# Antibody substitutions at a YlxR domain surface

The binder covers a patch of loops, strands and helices on a YlxR domain-containing protein from unclassified Armatimonadota.

Target sequence: MSEPVRRCVVCKTRRPQRELLRLRSHPQGKTLVWGHRGVGRSAYACPETCQAAMMEPARLARALKRPISPDEIPLTI

Starting antibody Fv: VH: QVQLQQPGAELVKPGASVKLSCKASGYTSTSYFMHWVKQRPGHGLEWIGEILMLFGSVNYNEKIQKKATLTADKSSSTAFMQLSSLTSEDSAVYYCAREETYDVMYVWGAGTTVTVSS VL: DILLTQSPAILSVSPGERVSFSCRASQSIDDKLHWYQQRTNGSPRLLIKYATESMSGIPSRFSGSGSGTDFTLSINSVESEDIANYYCQQVKDVPITFGSGTKLEIK

In silico complex, binder last:
Amino acid sequence: MSEPVRRCVVCKTRRPQRELLRLRSHPQGKTLVWGHRGVGRSAYACPETCQAAMMEPARLARALKRPISPDEIPLTI
Amino acid sequence: QVQLQQPGAELVKPGASVKLSCKASGYTSTSYFMHWVKQRPGHGLEWIGEILMLFGSVNYNEKIQKKATLTADKSSSTAFMQLSSLTSEDSAVYYCAREETYDVMYVWGAGTTVTVSS
Amino acid sequence: DILLTQSPAILSVSPGERVSFSCRASQSIDDKLHWYQQRTNGSPRLLIKYATESMSGIPSRFSGSGSGTDFTLSINSVESEDIANYYCQQVKDVPITFGSGTKLEIK
């Protein structure tokens, strides 16, 4: 049983995937979906310290290797 | 230790709506999914959907007719599921279950029994 | 959707016997399968995560094996407190799905 190690897009720390938030590019369109299930290029971030900063469009565009418009990013209240 | 509190029972009339609550206590993190699962008598467990408490982002089971709307109040650590246009087929126990950054629903509520009675 | 087929529907055994519960996925789900116990009037209780990893506090008589499409939950010496329904769950993709369950009865 192996668990993938991923790099946080904000602080660059490497952690087991299960310890990180995952935001993935939905395969059927220009939408971003939270969660560990499903396929697609993904951005990972530490849940507590890095979650807000990962939402920056330029940061997501680098991680997802495509342009990201603010409209794709899940809104928070 | 995280605990999930759900009301025990709801009696509703056909055609009405009901809003079920699931309150998390123990930890204050909001970077987790809350899942909702339906269990009818004589039927197994059916995943309704999930909501990321931090952002209110939802994923629904797209293979069933949408009856549910998931919302969250992260300040009170409470997830909500509204069921609309109720019929007798909606009579079931509805569980909430907490997933943090893992794909594991470790903590489950006791369930709310919804009875739709004509 | 990933279909999980559990067999048999009912297991009826004597105390102390070894039992095995089968769960088959319609496509490979790697190790993304969990096992639950649900006693009468109870909530699902997570026993095994990721096919083989026992949860803290679960009796050692429970074990899980398999990967890909074929998965097994085993109880090496059944006790009367094990009377319950047992469900498998896949978390590889949405929608998350559960097997139909296997009921364990003690003779």

Numbering runs sequentially along each chain. Antibody residues are marked heavy or light, and unmarked residues belong to the target. All structures and binding outcomes here are computed, not measured. Each variant is built on the best design so far, the incumbent, and its substitutions carry forward only if it wins.

## Heavy N59L and Y102V, light V91L

Q: Heavy Tyr102 rests on Arg18, heavy Asn59 grazes Val33 and Trp34, and light Val91 brushes Arg37. What do these aliphatic replacements do?

A: The modelled interaction gets weaker. No reliable pose emerges to show which substitution is responsible.

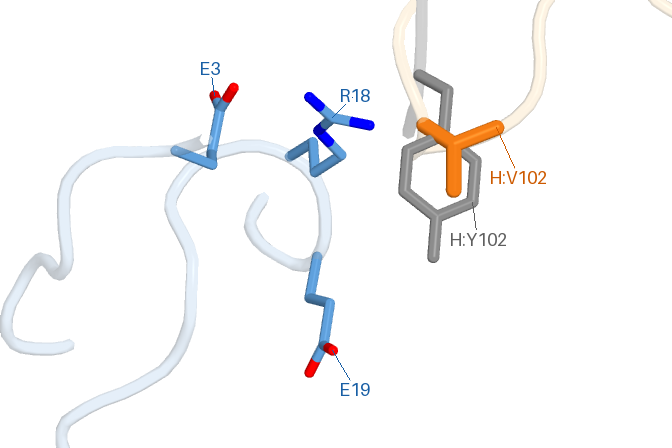
Heavy Y102V, old side chain gray and new orange, with target Glu3, Arg18 and Glu19 in blue. Each close-up shows one of several predicted models, with close polar atoms joined by dashes; the text follows the consensus of the predictions, so the two can differ.

## Heavy S31K and F33Y, light I96L

Q: Heavy Ser31 touches Pro47, heavy Phe33 covers Trp34 and Gly35, and light Ile96 meets Arg37. How does the variant fare?

A: It is computed to be unfavorable. Its placement is uncertain, so crowding by larger side chains is only a guess.

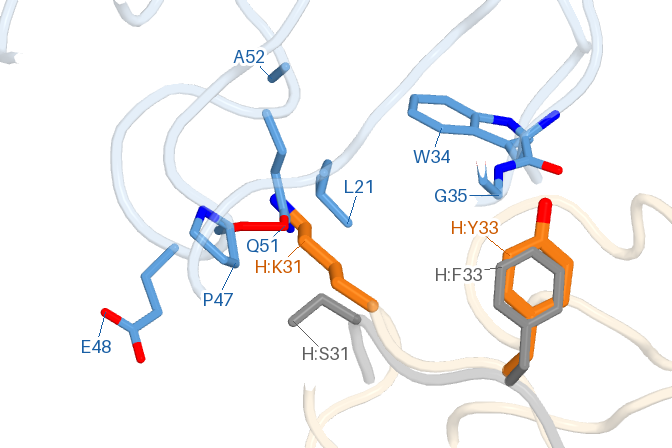
Heavy S31K and F33Y, overlaid on the incumbent's pose, with target Trp34, Gly35 and Pro47.

## Heavy S31V, T101I and Y102K

Q: Heavy Ser31 contacts Pro47, while heavy Tyr102 and, faintly, heavy Thr101 contact Arg18. What follows from replacing them?

A: The set is predicted to be harmful. Lysine might repel Arg18, but no dependable pose supports this.

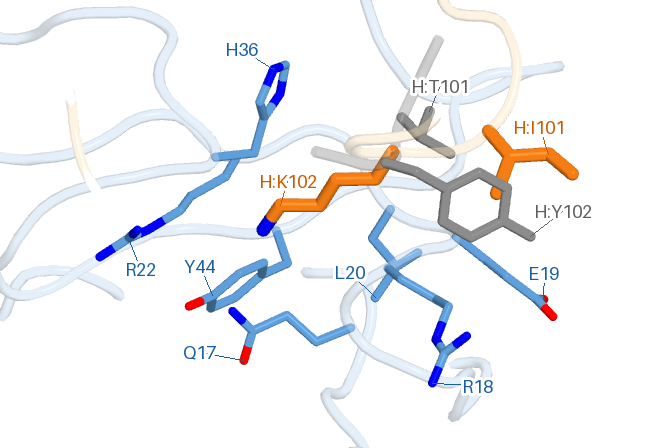
Heavy Y102K and T101I with target Arg18, Glu19 and His36.

## Heavy D103G and Y106D, light K92E

Q: Heavy Asp103 forms a salt bridge with Arg37, light Lys92 skims Arg37 and Gly38, and heavy Tyr106 has no lasting contact. What does redistributing charge do?

A: Predicted binding weakens. The geometry is unresolved, so the cost cannot be pinned on removing the bridge.

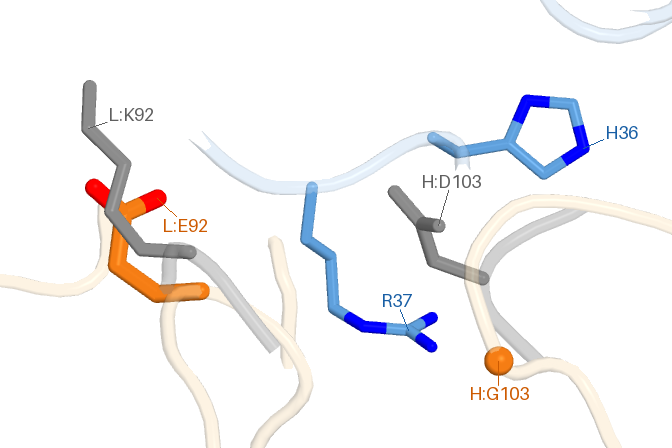
Heavy D103G and light K92E with target His36 and Arg37.

## Heavy D103H, light Y50E and K92R

Q: Heavy Asp103 pairs with Arg37, light Lys92 brushes that loop, and light Tyr50 lacks a regular partner. How do these replacements compare?

A: They are predicted to be damaging. The complex is too uncertain for contacts to explain why.

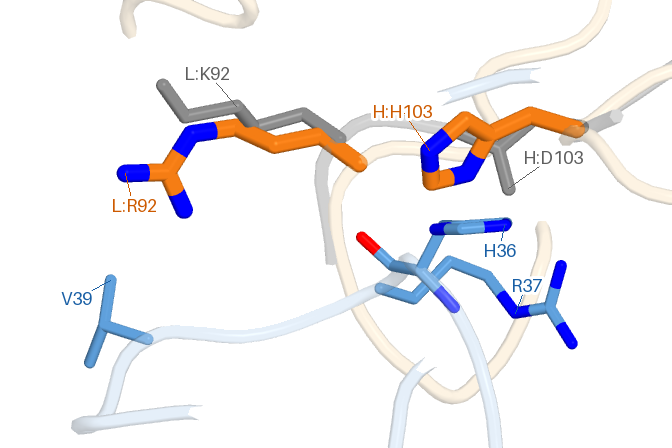
Heavy D103H and light K92R with target His36, Arg37 and Val39.

## Heavy D103T, light M55V

Q: Heavy Asp103 bridges to Arg37, whereas light Met55 makes no consistent contact. What happens with threonine and valine?

A: The pair is predicted to be advantageous and enters the incumbent. Heavy Thr103 gives up the bridge and lies against His36, while light Val55 stays unengaged. Heavy Tyr32 gains Pro47, heavy Phe55 gains Pro74, and heavy Tyr102 gains Glu19. Broader packing may outweigh the lost charge pair.

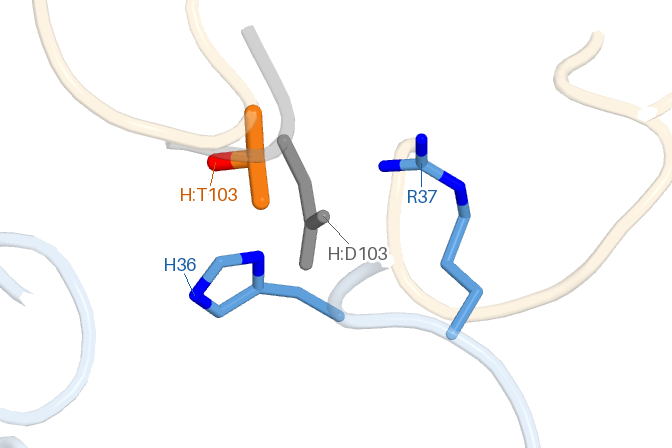
Heavy D103T with target His36 and Arg37.

## Heavy S29M and E50Q

Q: Heavy Ser29 hydrogen-bonds to Glu48, and heavy Glu50 forms a salt bridge with Arg37. What comes of changing both?

A: The modelled interaction gets much weaker, with no trustworthy pose. Methionine lacks the hydroxyl and glutamine the charge, and either loss could matter.

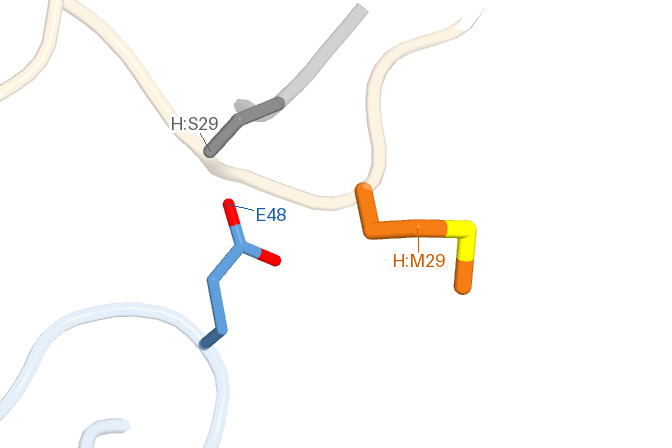
Heavy S29M, overlaid on the incumbent's pose, with target Glu48.

## Heavy T30K, light E53D

Q: Heavy Thr30 grazes Glu48 and Gln51, and light Glu53 forms a salt bridge with Arg18. How do lysine and aspartate fare?

A: They are computed to be unfavorable. Heavy Lys30 finds no stable partner, and light Asp53 scarcely reaches Arg18, probably because it is shorter. Light Asp93 gains a bond to the Gly38 backbone, but heavy Tyr32 loses Pro47 and heavy Phe55 loses Pro74.

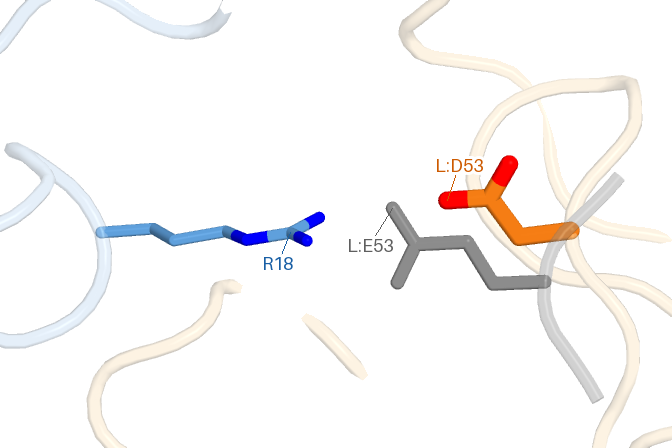
Light E53D with target Arg18.

## Heavy L54I, Y102A and T103D

Q: Heavy Leu54 meets Gln51 and heavy Thr103 meets His36. Heavy Tyr102 covers Arg18 through Leu21 plus His36, with a backbone bond to Arg18. What is the combined effect?

A: It is predicted to be helpful, giving a new incumbent. Heavy Ile54 keeps Gln51, heavy Ala102 keeps Arg18, His36 and the backbone bond, and heavy Asp103 restores the Arg37 bridge. Packing elsewhere is both gained and lost. Backbone bonding needs no ring, and aspartate's value may depend on its neighbors.

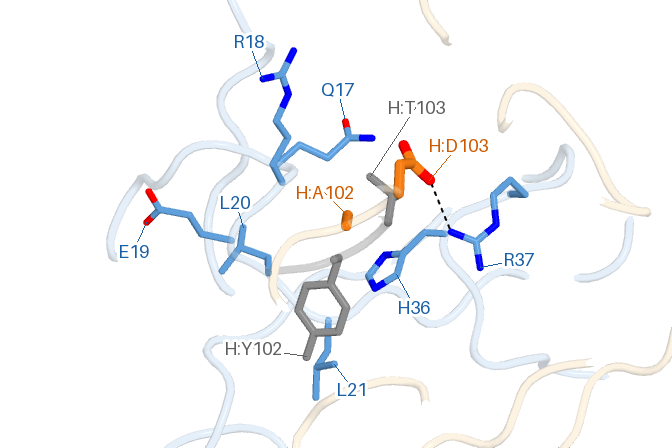
Heavy Y102A and T103D with target Arg18, His36 and Arg37.

## Heavy S31T, M53P and S57A

Q: Heavy Ser31 touches Pro47 and hydrogen-bonds to Glu48 and Gln51. Heavy Met53 skims Ile77, and heavy Ser57 contacts Trp34. What results?

A: The variant is predicted to be very damaging. Heavy Thr31 presses against Leu21, Pro47 and Glu48 without those bonds, while heavy Pro53 and heavy Ala57 keep the old contacts. Heavy Glu99 also loses its Arg37 bridge. Threonine's extra methyl may disturb a close polar fit.

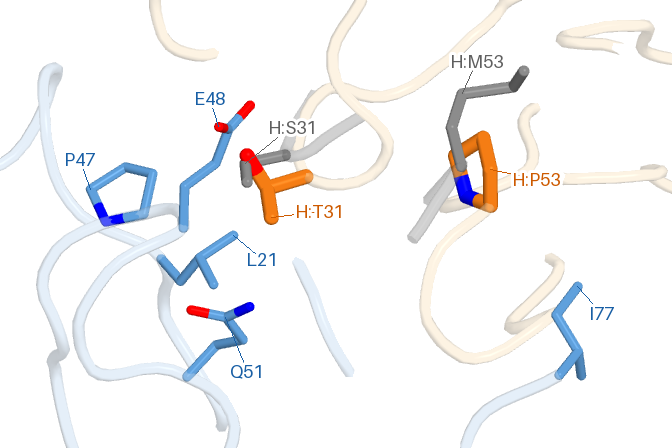
Heavy S31T and M53P with target Pro47, Glu48, Gln51 and Ile77.

## Heavy S31T, light V91T

Q: Heavy Ser31 bonds to Gln51 and to both backbone and side chain of Glu48, while light Val91 brushes Arg37. What if both become threonine?

A: Modelled binding weakens sharply. Heavy Thr31 adds packing but retains only the Glu48 side-chain bond, and light Thr91 remains marginal. This casts suspicion on heavy S31T, although no variant isolates it.

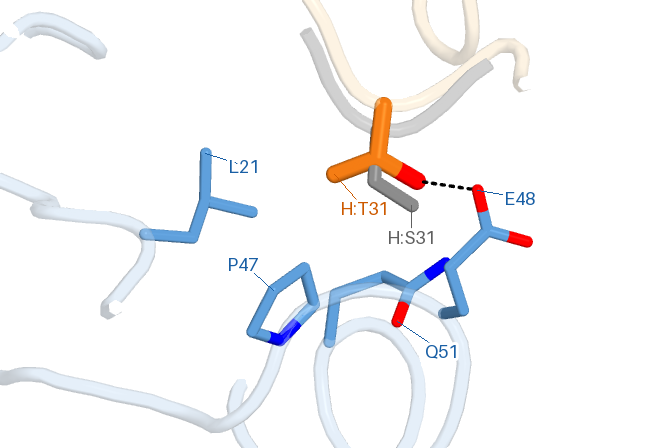
Heavy S31T with target Leu21, Pro47, Glu48 and Gln51.

## Heavy F33I and L52V, light V91T

Q: Heavy Phe33 spans Trp34 to His36, heavy Leu52 adjoins Trp34, and light Val91 grazes Arg37. How does this trio perform?

A: It is computed to be highly unfavorable and cannot be placed reliably. Smaller side chains may leave Trp34 poorly covered.

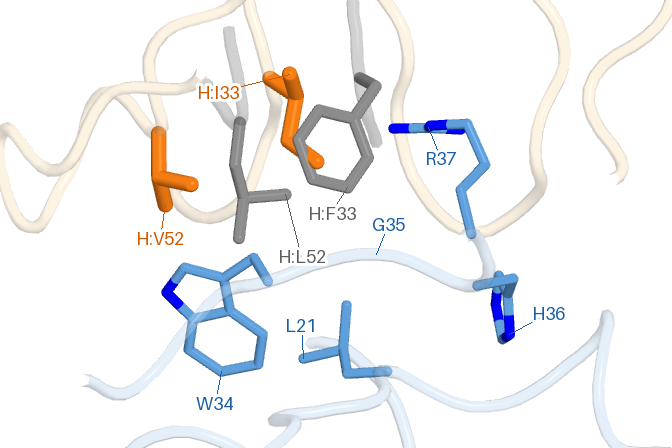
Heavy F33I and L52V with target Trp34, Gly35 and His36.

## Heavy S31G, F33S and F55L

Q: Heavy Ser31 bonds to Glu48 and Gln51, and heavy Phe33 covers Trp34 to His36. Heavy Phe55 contacts Trp34, Gln51, Met55, Thr76 and Ile77. What does trimming them do?

A: It is predicted to be severely harmful. No clear pose results, but removing two rings and a hydroxyl plausibly costs both packing and hydrogen bonds.

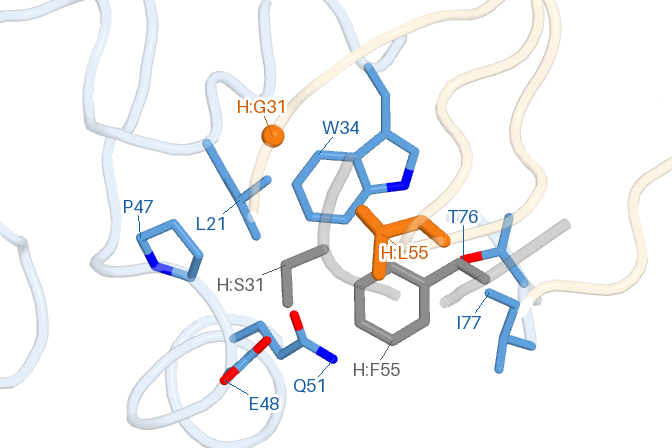
Heavy F55L and S31G with target Trp34, Glu48 and Gln51.

## Heavy N59Y, light Y50W

Q: Heavy Asn59 bonds to the Trp34 backbone, and light Tyr50 lies against Arg18 and hydrogen-bonds to it. What do larger side chains bring?

A: The modelled interaction gets far weaker. Heavy Tyr59 keeps the bond and adds packing with Val33 and Trp34, while light Trp50 keeps only packing. Arg18 gains a bridge to light Asp31 but sits near light Lys32. The lost hydroxyl and nearby positive charge may both contribute.

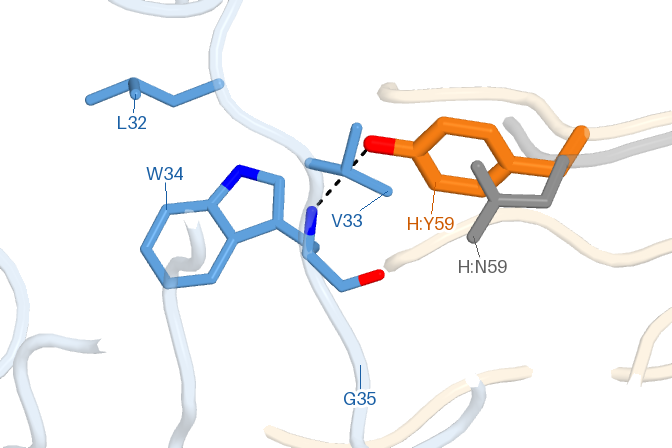
Heavy N59Y with target Val33 and Trp34.

## Heavy E99A, light V91I and P95V

Q: Heavy Glu99 bridges to Arg37, light Val91 brushes it, and light Pro95 has no persistent contact. What is the outcome?

A: The variant is computed to be favorable and becomes the incumbent. Heavy Ala99 and light Val95 hold no lasting contacts, and light Ile91 remains peripheral. Heavy Thr30 and heavy Ser31 gain bonds from their backbones to Glu48, though some aromatic packing is lost. Arg37 may already have enough acidic partners.

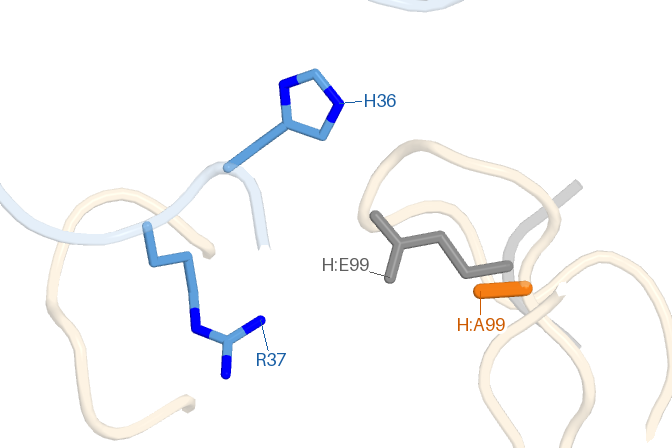
Heavy E99A with target His36 and Arg37.

## Heavy S31E, I54T and S57N

Q: Heavy Ser31 bonds to Glu48 and Gln51, heavy Ile54 meets Gln51, and heavy Ser57 skims Trp34 and Pro74. How do these polar replacements fare?

A: They are predicted to be damaging. Heavy Glu31 contacts Leu21 and Pro47, heavy Thr54 makes a backbone bond with Ile77, and heavy Asn57 rests on Trp34. Heavy positions 29 to 31 lose hydrogen bonds to Glu48, perhaps through repulsion between the glutamates.

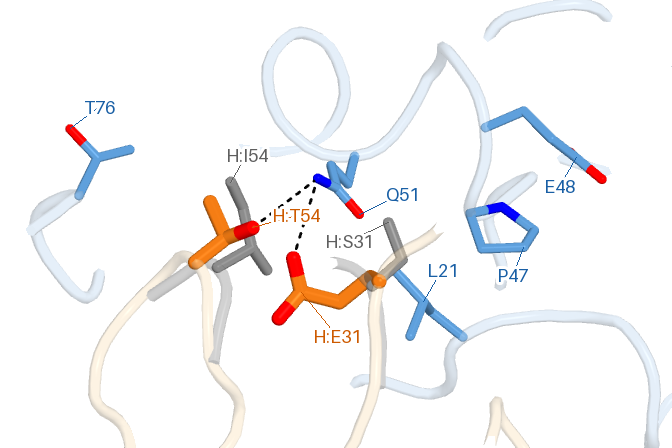
Heavy S31E and I54T with target Pro47, Glu48 and Gln51.

## The resulting design and what the target wants

The best design carries heavy L54I, E99A and Y102A with light M55V, V91I and P95V. Its computed interaction is far more favorable than the start's, and its interface is modelled with confidence.

Final sequence: VH: QVQLQQPGAELVKPGASVKLSCKASGYTSTSYFMHWVKQRPGHGLEWIGEILMIFGSVNYNEKIQKKATLTADKSSSTAFMQLSSLTSEDSAVYYCARAETADVMYVWGAGTTVTVSS VL: DILLTQSPAILSVSPGERVSFSCRASQSIDDKLHWYQQRTNGSPRLLIKYATESVSGIPSRFSGSGSGTDFTLSINSVESEDIANYYCQQIKDVVITFGSGTKLEIK

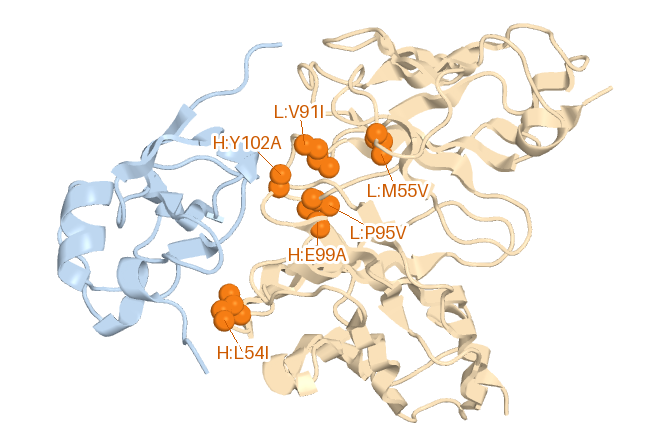
The final complex, target pale blue and binder pale orange, with side chains that differ from the start as orange spheres.

The predictions favor small hydrogen-bonding residues facing Glu48 and Gln51, especially heavy Ser29 and heavy Ser31. At Trp34 they favor hydrophobic cover from heavy Phe33, heavy Leu52 and heavy Phe55, with heavy Asn59 bonding to its backbone. Arg37 takes acids at heavy positions 50 and 103, while Arg18 takes light Asp31, light Glu53 and the ring of light Tyr50. Heavy Thr101 lies along Arg18 to Leu21, and alanine suffices at heavy positions 99 and 102.

The predictions argue against enlarging heavy Ser31, shrinking the hydrophobic residues around Trp34, neutralizing heavy Glu50 or shortening light Glu53. Because substitutions always come in groups, each of these preferences remains an inference.